Engineer: An arginine sits among phenylalanines on one helix of our target, a HigA-family addiction module antidote protein from Betaproteobacteria. The binder is a 68-residue minibinder.

Target: MIVATSNPALGAGTSKGPRLFFRRRAPLHPGRFLDSRFLKPLAISQDKLASALGISRRRVNELVRGRRAISADTALRLGRYFDTGPEFWLGLQQAWDNYLAWRAWHQGHVAAEPRFREDPAR

Starting binder: MTPEEKIARLLELIEDFISFVKDWLRVADKLIKEDANDPKTQAFIKAIKEDIADDIPSFIDQLIEVLQ

Modelled complex:
């Protein structure tokens, strides 16, 4: 499960953060979450889901393999089918997107611009 | 962060976590009312329990970090 968190890259005045497992583990891609927590336990095939949502089997397969984001349209369809509402799925997607942005920021951006190092004590 | 900003972030973290869990549990409640003994319902509930158990320590750590 992904717990929503603050992201340091979020703008001032907003505290809505992604569902992020700081210091424990990366969040699960929302499509993999759909598969492991909904489809597999409920024994819903990808074909059945595709038919129920009115989308192609290929789109469902890409979602569950973590290769396709849950769009707003897909979140609405999932929210209706599973009776979660769309915010459940949008929140999972936002947590994933914010995790990727946070990771890129800390791995690339911070290392390129150290603010507290002036003297090369070599 | 100011103390006021810390409180606002704590409330939002708690609200987001609770909202997510409530939506998930609402699905489980509906399934239980249909047939509590259905193996698929039991598997769904097991997945919720395992996932929540894995997430609670990280959620607590996030709250503690905000308080810092």

Analyst: All structures and binding outcomes here come from computation, not measurement.

Engineer: Binder Asp51 forms a salt bridge with that arginine, target Arg37. How does aspartate 51 to lysine stack up against the start?

Analyst: Far behind in predicted binding, with no reliable placement on the target. Lysine probably turns an attraction into repulsion between positive charges. The start remains the working design.

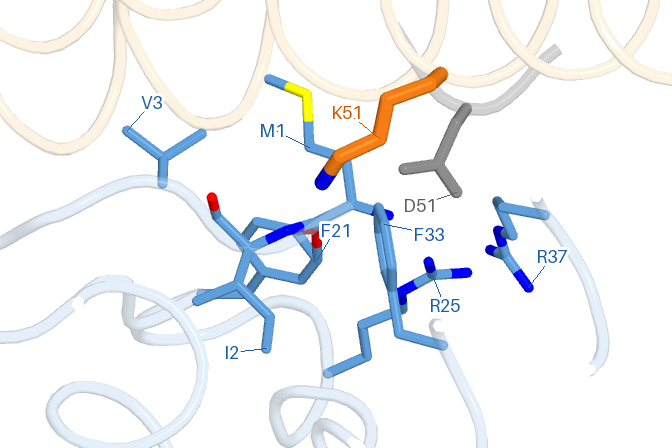
Aspartate 51 to lysine, overlaid on the earlier pose, with the old side chain gray, the new one orange, and target residues, including Arg25 and Arg37, blue. The close-ups each come from a single predicted structure, whose polar contacts are dashed; the description keeps to bonds found in a majority of the models.

Engineer: Binder Asp23 rests against target Phe88, while Val27 grazes target Phe82, Asp83 and Thr84. Does aspartate 23 to phenylalanine with valine 27 to phenylalanine make a stronger binder?

Analyst: No, a much weaker one is predicted, with no dependable pose. Two added rings may crowd the first helix off the target, though neither can be blamed alone.

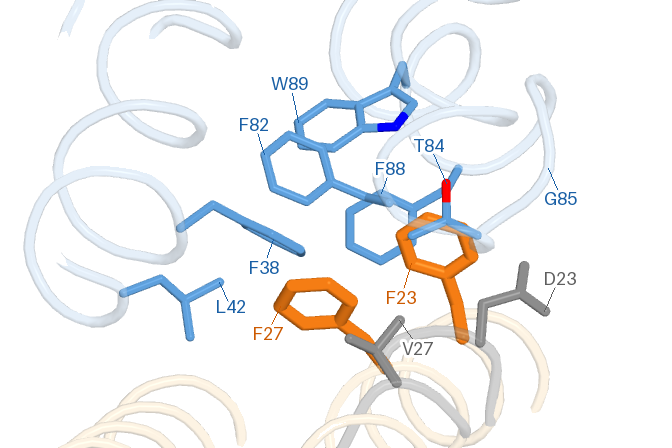
Phenylalanines 23 and 27, overlaid on the earlier pose near target Phe82 and Phe88.

Engineer: Binder Trp24 lies against target Phe33, Arg37, Phe38 and Phe88. Does tryptophan 24 to glutamate help or harm?

Analyst: It harms predicted binding severely, leaving no convincing complex. That aromatic cluster probably needs a broad nonpolar partner, and burying a charge there is costly.

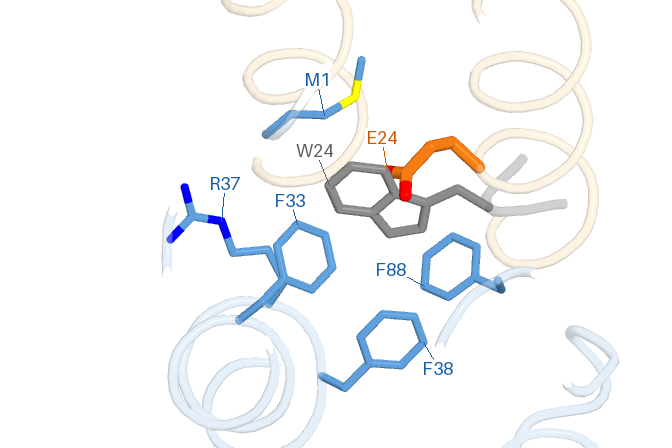
Tryptophan 24 to glutamate, overlaid on the earlier pose near target Phe33, Phe38 and Phe88.

Engineer: Back at the positions beside target Phe88 and Thr84, does aspartate 23 to tyrosine with valine 27 to methionine make a poorer binder?

Analyst: Yes, far poorer in the prediction, and its placement is uncertain. Methionine is flexible, but the pair may still be too bulky.

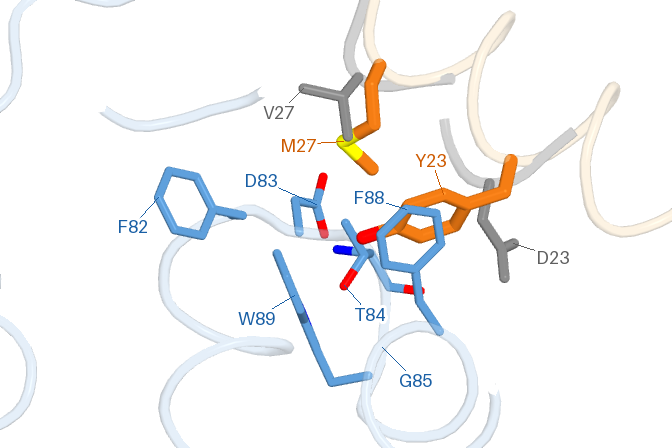
Tyrosine 23 and methionine 27, overlaid on the earlier pose near target Thr84 and Phe88.

Engineer: Binder Asp55 touches target Phe21. Does aspartate 55 to asparagine reduce the hold?

Analyst: Yes, the modelled hold drops sharply, with no settled pose. Asparagine is similar in size but neutral, so the charge may matter beside this arginine-rich target loop.

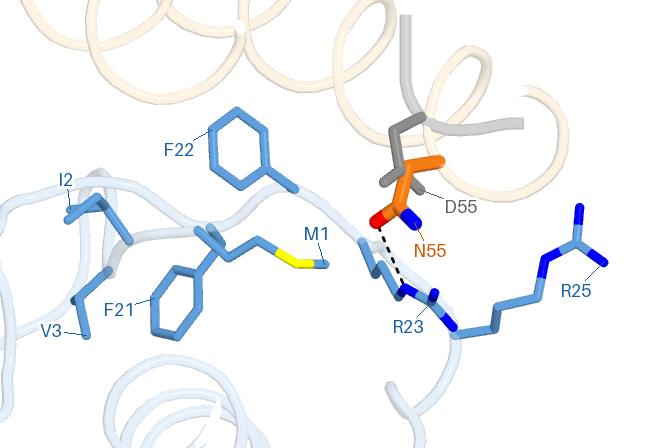
Aspartate 55 to asparagine, with target Phe21, Arg23 and Arg25.

Engineer: Binder Lys30 makes a salt bridge with target Asp83. How does lysine 30 to isoleucine compare with the working design?

Analyst: Its computed binding is far behind, with no trustworthy pose. A branched nonpolar side chain probably suits this acidic neighbour poorly.

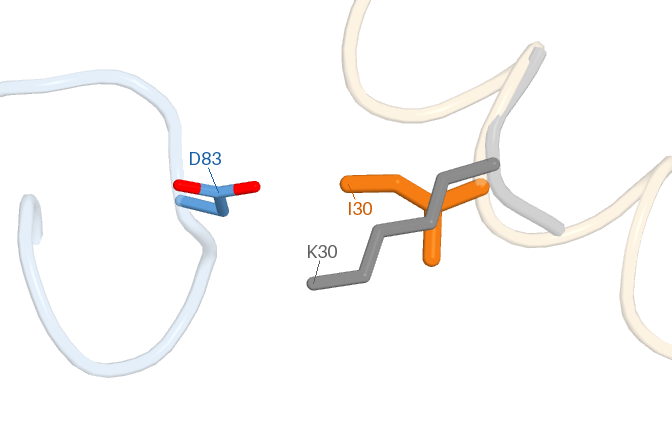
Lysine 30 to isoleucine, overlaid on the earlier pose near target Asp83.

Engineer: Binder Val21 has no steady target contact, and Phe44 meets target Phe38 and Leu42. Is binding stronger with valine 21 to phenylalanine plus phenylalanine 44 to tryptophan?

Analyst: No, it is predicted to be much weaker, and the pose is unresolved. The extra bulk could disturb the binder's own packing, the interface, or both.

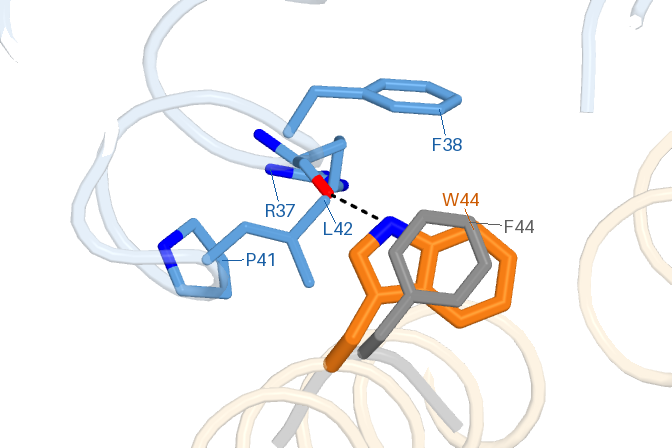
Phenylalanine 44 to tryptophan, with target Phe38, Pro41 and Leu42.

Engineer: Binder Ala47 only brushes target Pro41. Tell me plainly whether alanine 47 to leucine helps or harms.

Analyst: It greatly harms modelled binding, and no clear pose emerges. Leucine may reach further than the space allows.

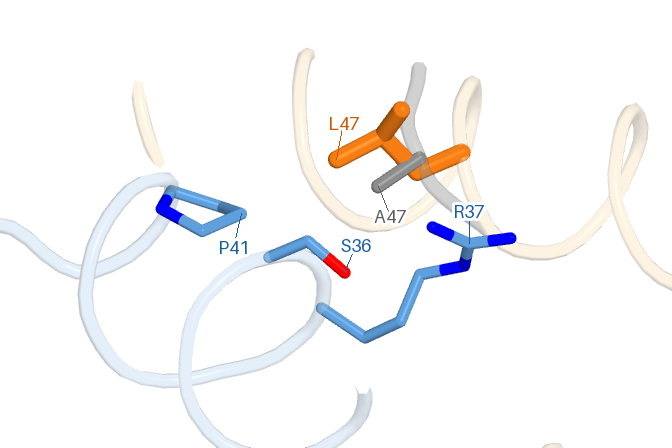
Alanine 47 to leucine, with target Ser36, Arg37 and Pro41.

Engineer: Binder Asp54 scarcely reaches target Arg25, and Ser58 grazes target Arg24. Does aspartate 54 to glutamate with serine 58 to glycine make a poorer binder?

Analyst: No, a better one is predicted. Glu54 lies against target Arg25 and forms a salt bridge, while Gly58 skims target Phe21 and Arg24. Glutamate's longer reach may explain it, but the replacements are not tested separately. Both enter the working design.

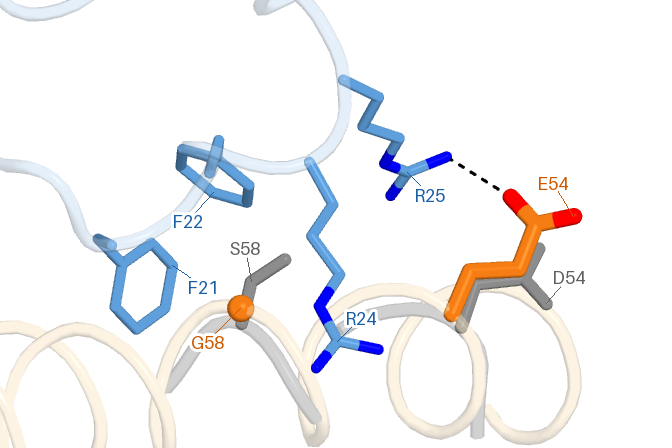
Aspartate 54 to glutamate and serine 58 to glycine, with target Phe21, Arg24 and Arg25.

Engineer: Binder Leu31 lightly touches target Leu42. Does leucine 31 to phenylalanine loosen the hold?

Analyst: Yes, the predicted hold is reduced. The ring makes fuller contact with target Leu42, so the contacts don't explain the loss. Leucine stays.

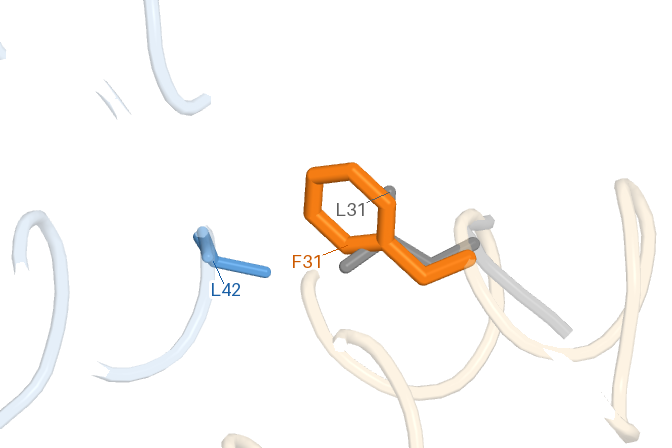
Leucine 31 to phenylalanine, with target Leu42.

Engineer: Binder Asp51 now bridges to both target Arg25 and Arg37. Where does aspartate 51 to methionine stand against the working design?

Analyst: Far behind in computed binding. Met51 only grazes target Phe33 and Arg37, and the binder shifts. Its Glu54 and Asp55 lose their bridges to target Arg25, with Glu54 turning to Arg37. Together with the lysine result, this suggests position 51 needs a negative charge.

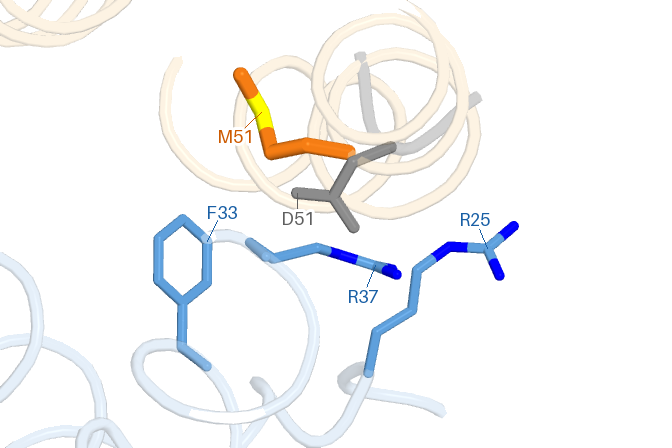
Aspartate 51 to methionine, with target Arg25, Phe33 and Arg37.

Engineer: Binder Asp23 still rests on target Phe88. Does aspartate 23 to leucine, alone, make a stronger binder?

Analyst: No, a much weaker one is expected. Leucine keeps that contact, but the pose moves, bringing binder Gln62 against target Phe22. Aspartate may help set the orientation, so an aromatic neighbour need not call for a hydrophobic partner.

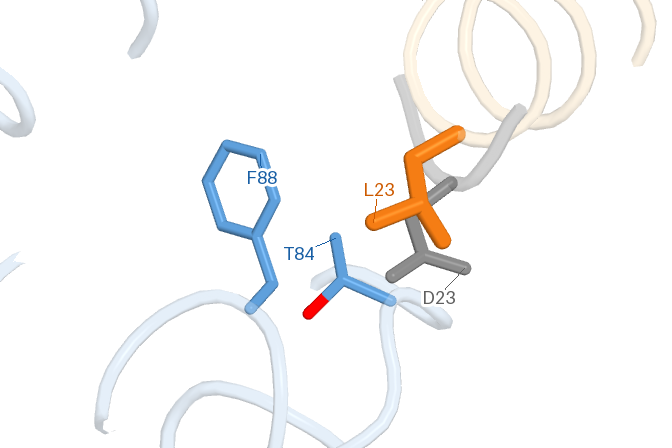
Aspartate 23 to leucine, with target Thr84 and Phe88.

Engineer: Binder Lys40 lies along target Leu42 and Ala43. Does lysine 40 to methionine help or harm?

Analyst: It harms predicted binding badly, leaving no reliable pose. Methionine could plausibly pack in the same way, so these contacts leave the loss unexplained.

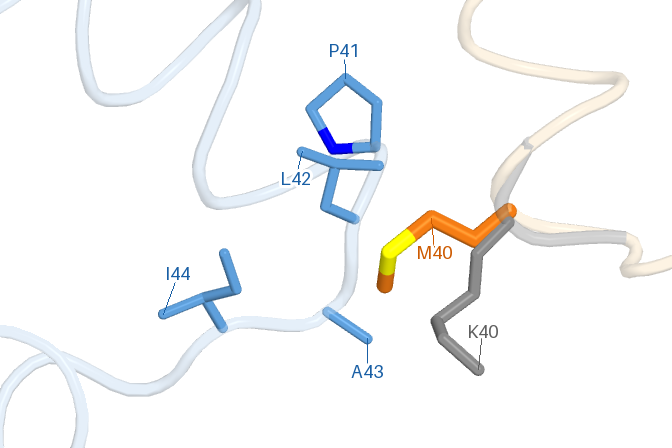
Lysine 40 to methionine, overlaid on the earlier pose near target Leu42 and Ala43.

Engineer: Binder Phe20 nestles against target Phe33, Phe88 and Leu92. Is the design with phenylalanine 20 to valine a poorer binder?

Analyst: Yes, poorer as modelled. Valine loses target Phe33 and Leu92, and only brushes Phe88 and the target's first three residues. It is probably too short to cover this hydrophobic patch.

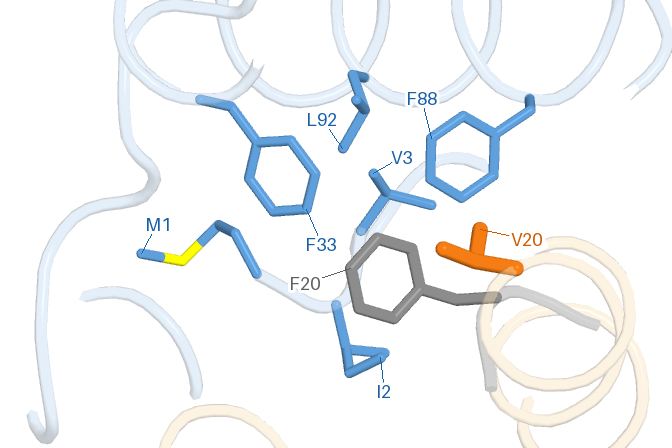
Phenylalanine 20 to valine, with target Phe33, Phe88 and Leu92.

Engineer: Binder Phe20 covers that patch, while Lys30 now just grazes target Asp83. Does phenylalanine 20 to methionine with lysine 30 to tyrosine reduce the hold?

Analyst: Yes, the computed hold falls steeply, with no credible placement. Losing the ring at 20, the charge at 30, or both could be responsible.

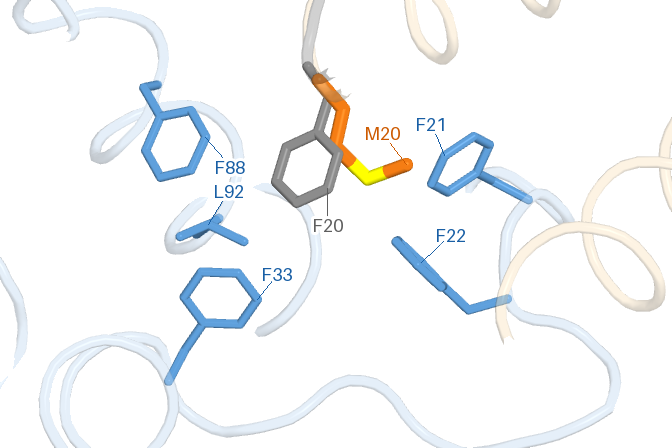
Phenylalanine 20 to methionine, overlaid on the earlier pose near target Phe33, Phe88 and Leu92.

Engineer: Binder Ala47 still hardly reaches target Pro41. How does alanine 47 to valine stack up?

Analyst: Ahead in predicted binding, so it joins the working design. Valine fits against target Arg37 and Pro41. Binder Phe17 and Phe59 also gain contact with target Phe22, and binder Phe20 with target Leu20. Valine seems to fill a gap too small for leucine.

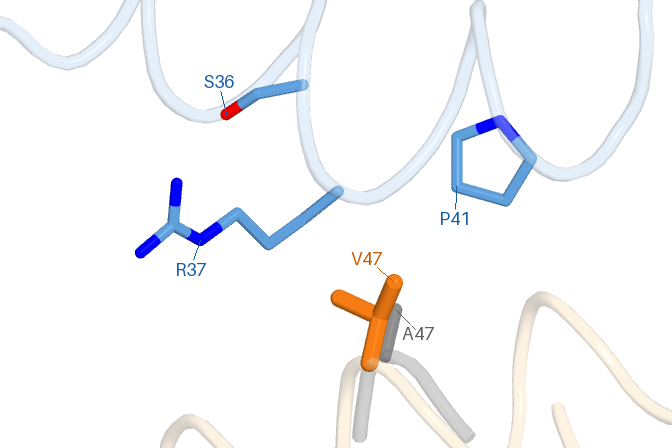
Alanine 47 to valine, with target Ser36, Arg37 and Pro41.

Engineer: Binder Ile48 makes no lasting target contact. Does isoleucine 48 to methionine give a stronger binder?

Analyst: Yes, stronger by prediction, and it is carried forward. Met48 also stays off the target, but binder Asp51 gains contact with target Phe33 while binder Phe20 loses target Leu20. The effect is presumably indirect, perhaps through how the binder's helices pack together.

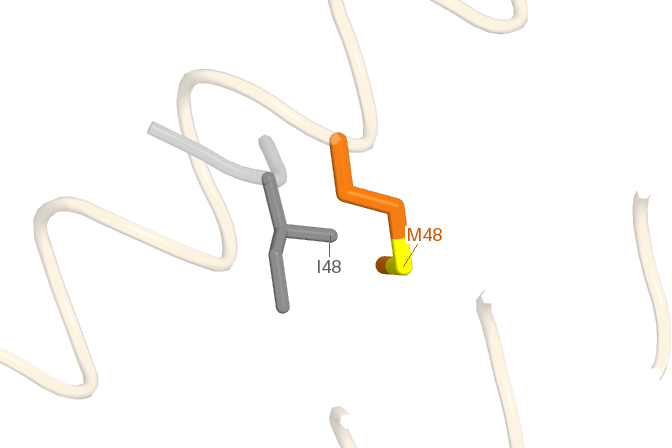
Isoleucine 48 to methionine, with no target residue close enough to draw.

Engineer: Binder Val27 now sits against target Phe38 and Thr84, and Lys30 skims target Asp83. Does valine 27 to isoleucine with lysine 30 to arginine help or harm?

Analyst: It harms modelled binding. Ile27 keeps the same partners and Arg30 forms a salt bridge with target Asp83, but the pose shifts and binder Phe20 loses target Leu92. The displacement may cost more than the bridge gains.

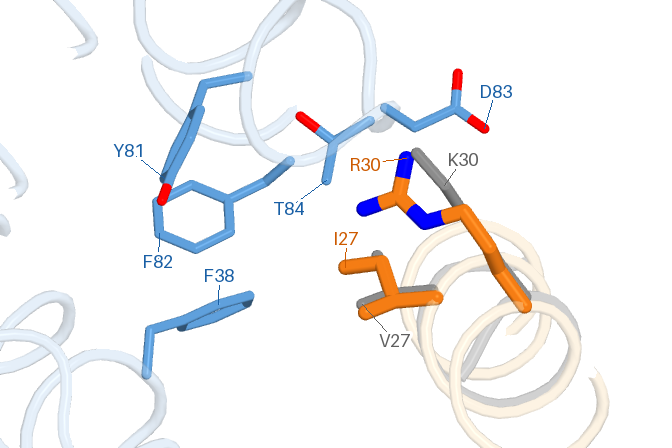
Valine 27 to isoleucine and lysine 30 to arginine, with target Phe38, Asp83 and Thr84.

Engineer: Which design is best overall?

Analyst: The one combining aspartate 54 to glutamate, serine 58 to glycine, alanine 47 to valine and isoleucine 48 to methionine. It is predicted to bind far better than the start, with a confidently modelled interface.

Final binder: MTPEEKIARLLELIEDFISFVKDWLRVADKLIKEDANDPKTQAFIKVMKEDIAEDIPGFIDQLIEVLQ

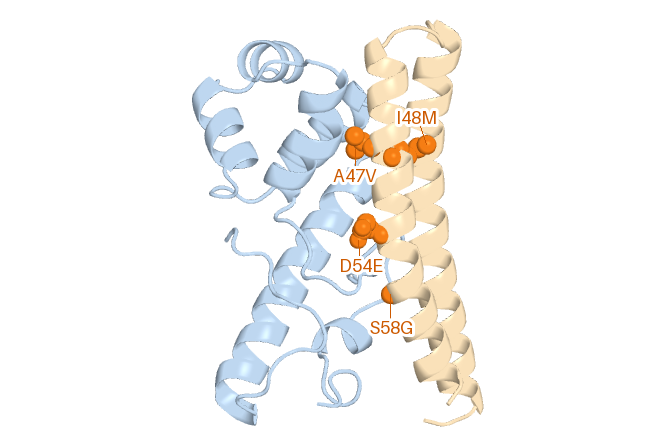
The whole final complex, with the target pale blue, the binder pale orange and side chains that differ from the start as orange spheres.

Engineer: What does this target want from a binder?

Analyst: The predictions favor aromatic side chains at binder positions 20 and 24, covering the patch formed by target Phe33, Phe38, Phe88 and Leu92. Binder Val27, Leu31 and Phe44 extend that nonpolar surface, with a compact valine at 47 against target Pro41 and methionine at 48 away from the interface.

They also favor acids facing the target's arginines: binder Asp51 for Arg37 and Glu54 for Arg25, with Asp55 kept nearby. In the final model, binder Asp16 and Asp61 pair with target Arg19 and Arg24, and binder Gly58 and Phe59 make backbone hydrogen bonds to target Phe22, though no design isolates those contributions.

The predictions argue against removing the charges at binder positions 23, 30, 40, 51 and 55, shrinking Phe20, or putting an acid at 24. They also disfavor larger side chains around 23, 27 and 31, and anything as long as leucine at 47.